# Nanobody mutations against an anti-sigma factor antagonist

Target, an anti-sigma factor antagonist: MSQTMSGIDPRSTPHPTEHTVGETTVVELRGEIDIFTAPPLAARLDALTAALHPDLVLDLRSTAFIDCTGLGVLCRARNRTEARYGRLRLVTDSAGFRRILRAVGLAGVFELHSSLNEALAGTPAAVATG

Starting nanobody (VHH): QVQLQESGGGLVQAGGSLRLSCAVSGSISIPLGMGWYRQAPGKQREFVASITLAGSTKYRDSVKGRFTISRDNAKNTVYLQMNSLKPEDTAVYYCNAEPFGFRLHGEPIRYWGQGTQVTVSS

Predicted starting complex, target first:
């Protein structure tokens, strides 16, 4: 008998959590990032990328699921950050996430780190050398 | 309710051509990847070709140059153009789709069609 409940409750934590390390804002994304949860996330990331030189880390280590709407939110944040001379880093150790980025044509688009400490060290680690 | 429906199989003489189609329907966004596998009687199912949403393709070595995979994202449909068919290509061909929307940990989910028979006579 298949499970009738996934263990994910979309009503329990609609907002990401944030904290600051130095000048870097770390946004922890938990659970699912999909069509139902993306609008408030997009609004918050727009606010965090509104000024010049946004300095963001998006921590996906507690993210269980992402769909194309969710990926679009990440792309928008990255584009806004670049337009404003900032830096956006993603934290994930998911090989599946990298495979998905390649499959949609986004290989090398995001600065990826496997841990929060690596992302906060100030040196890009996951940029492809070509 | 994701459903994959293959069509285009049949009987063809060696050297001939067939074009397989597979339409994906149901509660699914555009598939991240689509592909074809085949299984001859008494043998394991084997990879034939795949194509990602970005258009990147892969082929089994024995079909390179003879088969071409393509997709129409507006129709959620993948095609396999099979040219220069050989008796060794005789098999049931199965369509496969990986949905967009993935768990960041664990194995990718894949959906399979019912299969379409391709028979290449010598």
């Amino acid at each position: 008998m298949s499970q009738t409940m996934s263990g994910i409750d979309p009503r329990s934590t609609p907002h990401p959590t944030e904290h600051t390390v130095g000048e870097t804002t770390v946004v922890e994304l938990r659970g699912e990032i999909d069509i139902f949860t993306a609008p408030p996330l997009a609004a918050r990331l727009d606010a965090l990328t509104a000024a010049l030189h946004p300095d963001l880390v998006l921590d996906l280590r507690s993210t269980a699921f992402i769909d194309c709407t969710g990926l679009g939110v990440l792309c928008r944040a990255r584009n806004r950050t670049e337009a404003r001379y900032g830096r956006l880093r993603l934290v994930t150790d998911s090989a599946g996430f990298r495979r998905i980025l390649r499959a949609v044509g986004l290989a090398g688009v995001f600065e990826l780190h496997s841990s929060l400490n690596e992302a906060l060290a100030g040196t890009p680690a996951a940029v492809a050398t070509g | 309710q994701v459903q994959l429906q293959e069509s285009g199989g049949g009987l063809v003489q060696a050297g001939g051509s067939l074009r397989l189609s597979c339409a994906v329907s149901g509660s699914i966004s555009i598939p991240l990847g689509m592909g074809w596998y085949r299984q001859a009687p008494g043998k394991q199912r084997e990879f034939v070709a795949s194509i990602t949403l970005a258009g990147s393709t892969k082929y089994r070595d024995s079909v390179k140059g003879r088969f071409t995979i393509s997709r129409d994202n507006a129709k959620n449909t993948v095609y396999l153009q099979m040219n220069s068919l050989k008796p060794e290509d005789t098999a049931v061909y199965y369509c496969n789709a990986e949905p967009f929307g993935f768990r960041l940990h664990g194995e990718p989910i894949r959906y399979w069609g019912q299969g379409t028979q391709v028979t290449v006579s010598s």

Residues are numbered sequentially along each chain, not by an antibody scheme. The site on the target comprises a strand (F65, I66, D67), helical residues C68 and L71, a helical stretch from G96 to V104, and nearby loop residues including T63, A64 and S94. The nanobody's CDR3 lies along the strand and reaches the helices, while CDR1 and CDR2 gather around target A103.

All structures and binding effects described here are computed predictions, not measurements.

## L53F

Binder L53, in CDR2, only grazes target A103 and V104. Predicted binding under L53F is preserved. The ring rests on target V104, but binder F102 loses contact with target F97, possibly offsetting any gain. The starting design stays.

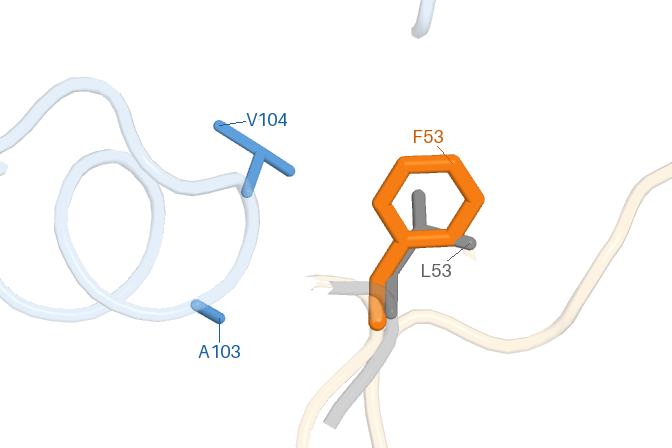
L53F beside target A103 and V104, with the old side chain gray, the new one orange and target residues blue. Each close-up shows one of several predicted models, with close polar atoms joined by dashes; the text counts only contacts that most of the models share.

## A54Y

Binder A54, also in CDR2, makes a backbone hydrogen bond with target A103 and sits against target V104. Judged against the starting design, the A54Y variant's predicted hold is looser. No reliable pose emerges, so crowding by the large ring is only a guess. Alanine stays.

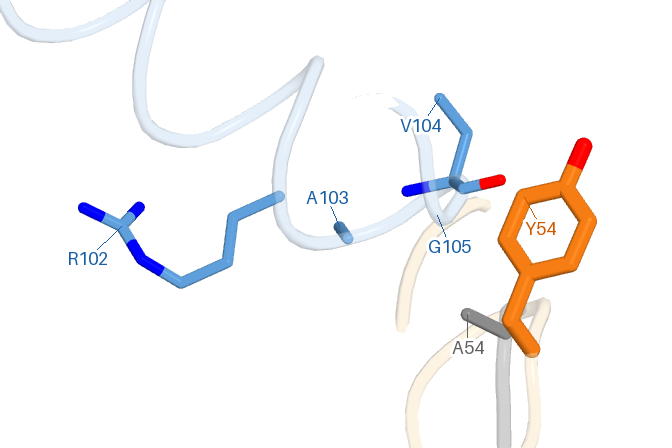
A54Y laid onto the earlier design's pose, with target R102, A103, V104 and G105.

## F102V

Binder F102, in CDR3, pairs its backbone with target I66 and contacts target F97 and I100. The F102V variant's computed binding is stronger than that of the starting design. Valine keeps the hydrogen bond and the contact with target I100, but leaves target F97. A compact, beta-branched side chain probably suits both the space and the strand-like backbone. F102V is carried forward.

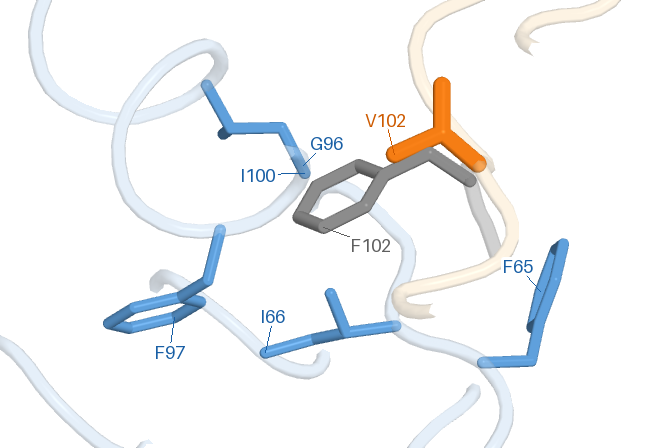
F102V among target F65, I66, G96, F97 and I100.

## G101A

Binder G101, in CDR3, brushes target F65, I66 and D67. G101A is predicted to enhance affinity. The added methyl meets target F65, and replacing glycine may also steady the loop. The best design so far now carries F102V and G101A.

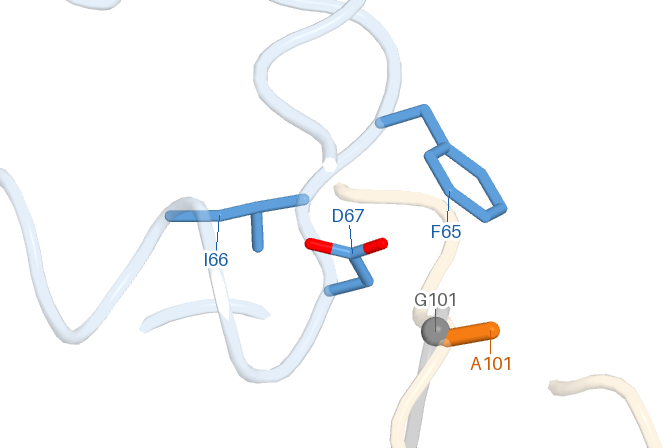
G101A alongside target F65, I66 and D67.

## F100R

Binder F100, in CDR3, contacts target D67, C68, L71, I100 and V104, and forms a backbone hydrogen bond with target C68. Modelled binding under F100R is severely impaired. Arginine only touches target C68, without the hydrogen bond. A charge is probably unwelcome in this largely nonpolar patch, and phenylalanine stays.

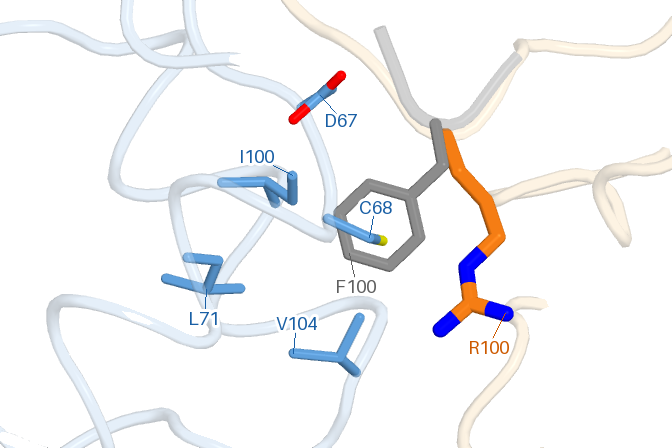
F100R with target D67, C68, L71, I100 and V104.

## T52H

Binder T52, in CDR2, rests on target A103. Against the best design so far, the T52H variant's predicted hold is looser. Histidine gains a hydrogen bond to the backbone of target A103, but binder L53 and A54 lose theirs, and A54 leaves target V104. The larger ring likely displaces the loop, so threonine is kept.

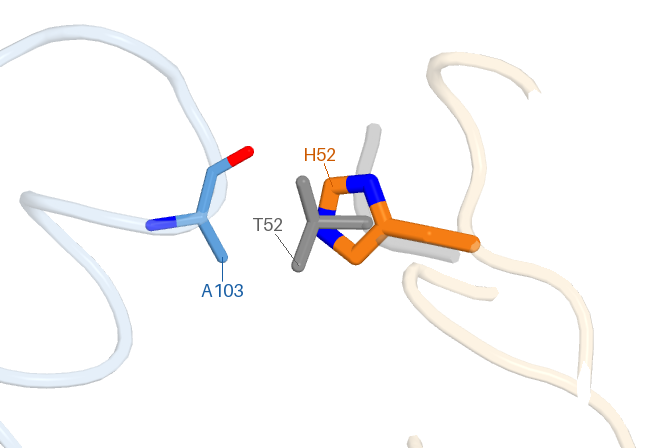
T52H next to target A103.

## G33F

Binder G33, in CDR1, has no consistent contact with the target. The G33F variant's computed binding is on par with that of the best design so far. The ring reaches target R99 and A103 while binder P108 loses touch with that arginine, perhaps an even trade. Glycine stays.

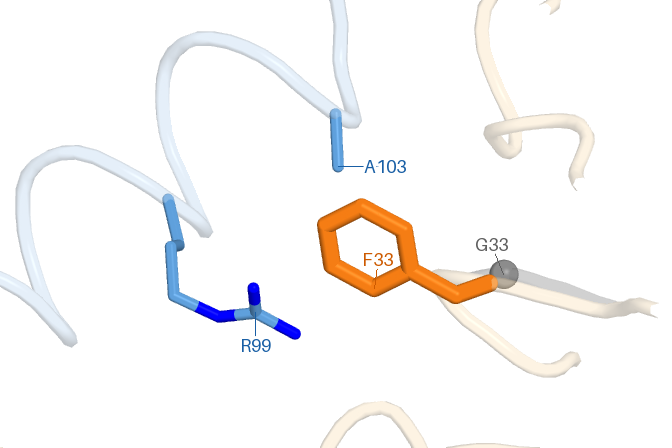
G33F facing target R99 and A103.

## L104V

Binder L104, in CDR3, lies against target T63, A64, I66 and F97, with backbone hydrogen bonds to target A64 and S94. L104V is predicted to diminish affinity sharply. Valine keeps both bonds and most contacts, exchanging target T63 for F65, while binder F100 leaves target I100. These shifts hardly explain so large a drop, though the shorter side chain may fill the hollow less well. Leucine stays.

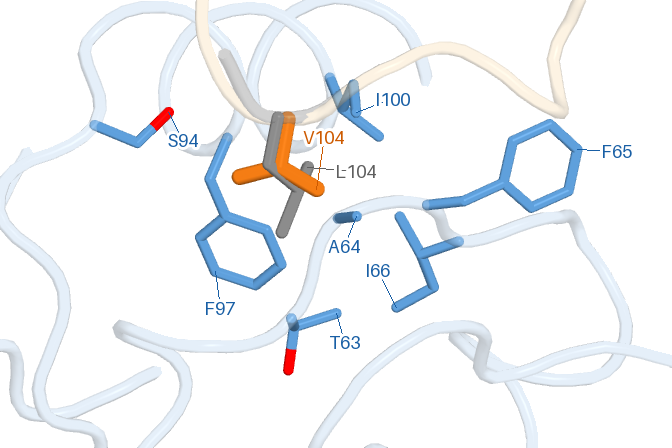
L104V among target T63, A64, F65, I66, S94, F97 and I100.

## V102D

Binder V102 pairs its backbone with target I66 and nestles against target G96 and I100. Predicted binding under V102D is badly impaired, and the variant has no dependable pose. Burying a carboxylate among nonpolar groups is the likely cost. Valine is retained.

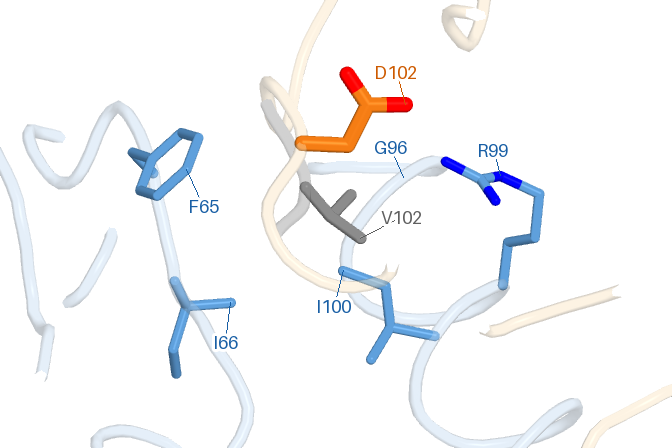
V102D with target F65, I66, G96, R99 and I100.

## F100V

Binder F100 spans the patch from target C68 and L71 to I100 and V104. Against the best design so far, the F100V variant's modelled hold is neither firmer nor looser. Valine keeps the backbone bond and touches target C68 and V104, so a ring appears dispensable. Neighboring CDR3 residues gain contacts as CDR2 loses several with target A103. Phenylalanine stays.

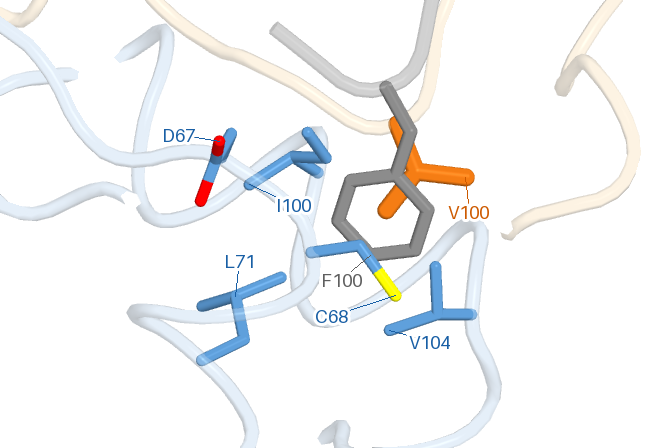
F100V with target D67, C68, L71, I100 and V104.

## V102I

Binder V102 sits against target G96 and I100, its backbone bonded to target I66. The V102I variant's predicted binding is weaker than that of the best design so far. Isoleucine keeps the bond and touches target I66 and I100, but no longer G96. As with phenylalanine, the extra bulk may fit poorly, and valine stays.

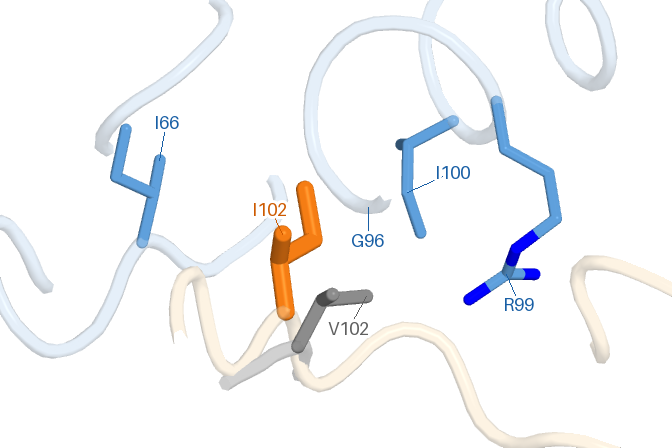
V102I among target I66, G96, R99 and I100.

## F100Y

Binder F100 contacts target D67 as well as the nonpolar C68, L71, I100 and V104. F100Y is expected to leave affinity intact. Tyrosine keeps the backbone bond and contacts with target C68, I100 and V104, but not D67 or L71. An uncharged, mostly nonpolar side chain seems sufficient. The mutation is not adopted.

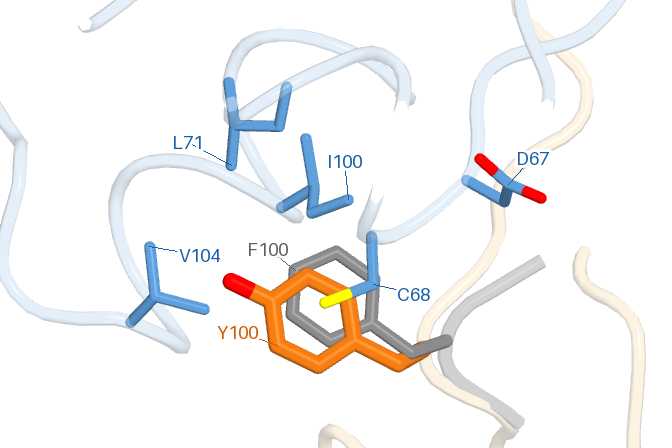
F100Y with target D67, C68, L71, I100 and V104.

## A101I

Binder A101 leans on target F65. Computed binding under A101I is preserved. Isoleucine only skims target F65, I66 and D67, while binder R103 picks up the contact with F65. Bulk beyond a methyl apparently adds little, and alanine stays.

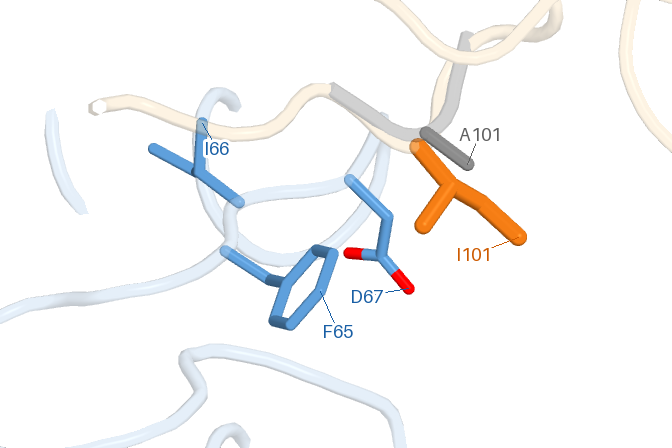
A101I alongside target F65, I66 and D67.

## L53F with F102V and G101A

In the best design so far, binder L53 makes a backbone hydrogen bond with target A103. Judged against that design, the L53F variant's predicted hold is looser. The ring again reaches target V104, but the bond disappears, as do contacts from binder F100 and H105. The starting design lacks this bond, which may explain why the same mutation is neutral there. Leucine stays.

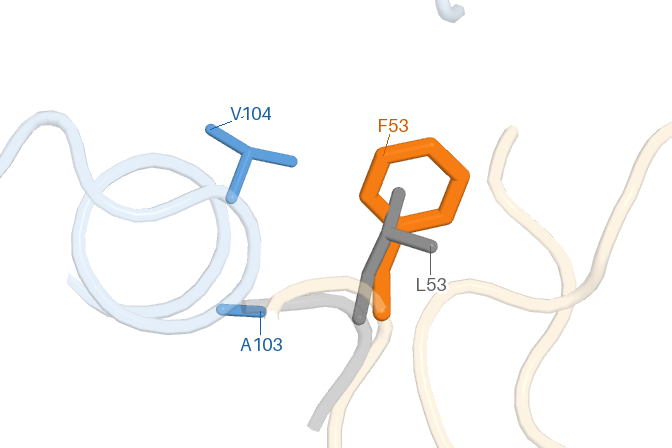
L53F beside target A103 and V104.

## E98W

Binder E98, in CDR3, forms a salt bridge with target R99. The E98W variant's modelled binding is far weaker than that of the best design so far. No trustworthy pose results. Tryptophan cannot supply the charge pairing and adds considerable bulk, and either could be responsible. Glutamate stays.

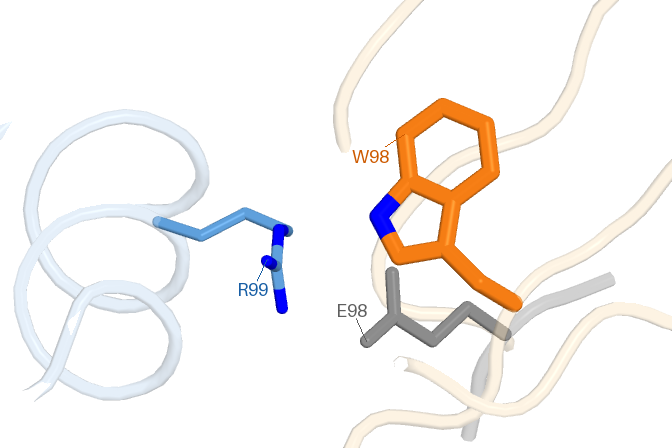
E98W opposite target R99.

## V102A

Binder V102 combines a backbone bond to target I66 with contacts to target G96 and I100. V102A is predicted to diminish affinity. Alanine loses the bond and only grazes its surroundings, and binder F100 leaves target L71. A methyl is probably too small to seat the loop, so valine remains.

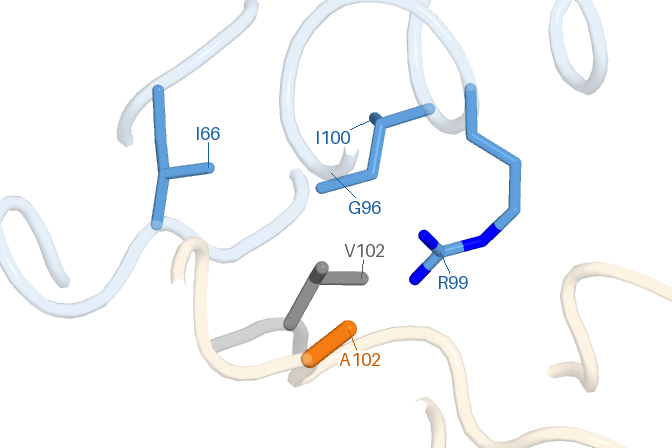
V102A among target I66, G96, R99 and I100.

## R103Y

Binder R103, in CDR3, lightly touches target A64, F65 and G96. Predicted binding under R103Y is impaired. Tyrosine gains a contact with target F65 and nothing else shifts, so the contacts do not explain the loss. Arginine stays.

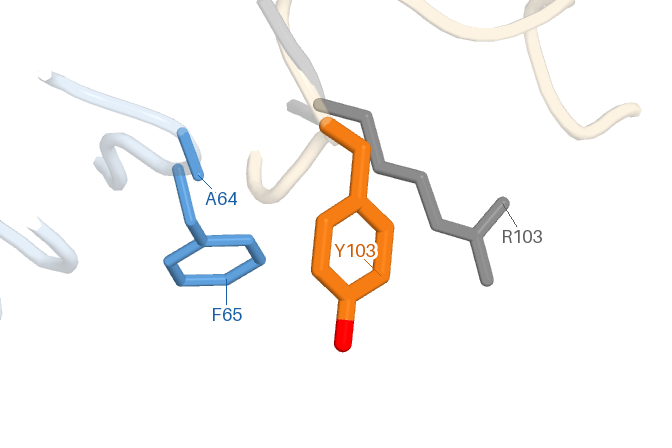
R103Y near target A64 and F65.

## L32M

Binder L32, in CDR1, rests on target I100 and A103. Against the best design so far, the L32M variant's predicted hold is firmer. Methionine touches the same residues, and its flexible, unbranched chain may fit the helix better. In CDR3, A101 takes over the target D67 contact from F100, and L104 gains target F65 and S94 as H105 leaves S94. L32M is carried forward.

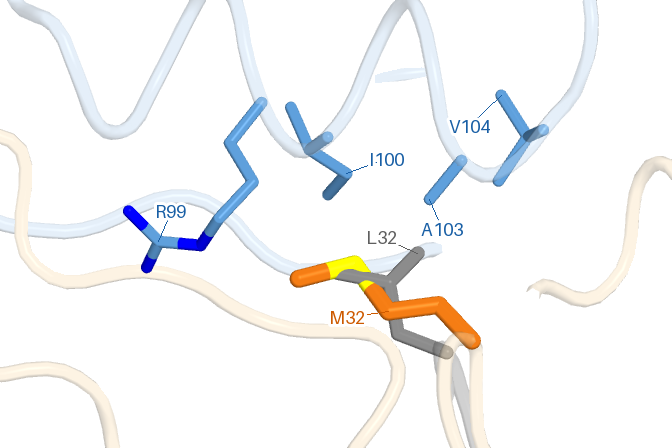
L32M with target R99, I100, A103 and V104.

## The resulting design

The best design overall combines L32M, G101A and F102V. It is predicted to bind far better than the starting nanobody, with moderate confidence in the modelled interface.

Final sequence: QVQLQESGGGLVQAGGSLRLSCAVSGSISIPMGMGWYRQAPGKQREFVASITLAGSTKYRDSVKGRFTISRDNAKNTVYLQMNSLKPEDTAVYYCNAEPFAVRLHGEPIRYWGQGTQVTVSS

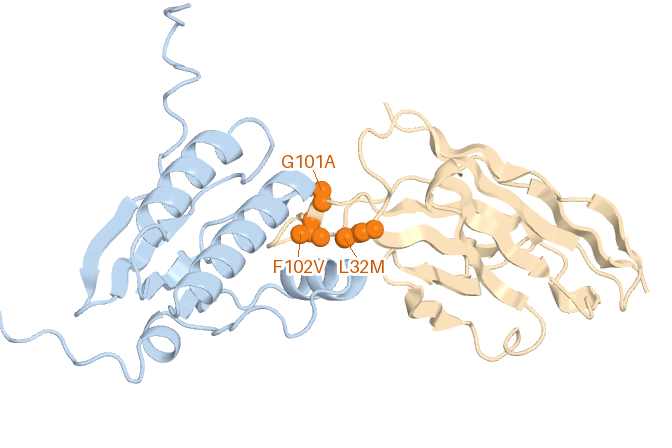
The final complex, with the target pale blue, the binder pale orange and side chains that differ from the start as orange spheres.

## What this target wants from a binder

The predictions favor a CDR3 that runs along the target's strand, with backbone hydrogen bonds from binder positions 100, 102 and 104 to target C68, I66 and A64. Binder position 102 is selective, preferring valine to larger, smaller or acidic residues, and 104 strongly prefers leucine to valine. Position 100 accepts phenylalanine, tyrosine or valine, but not arginine. At 101, alanine improves on glycine and isoleucine adds nothing further.

Around the target helix, the predictions favor binder E98 paired with target R99, and methionine at binder position 32 against target I100 and A103. They also favor keeping binder T52, L53 and A54, where rings tend to cost binding, and binder R103 over tyrosine. The main things to avoid are charge in the nonpolar patch and added bulk that disturbs backbone hydrogen bonds.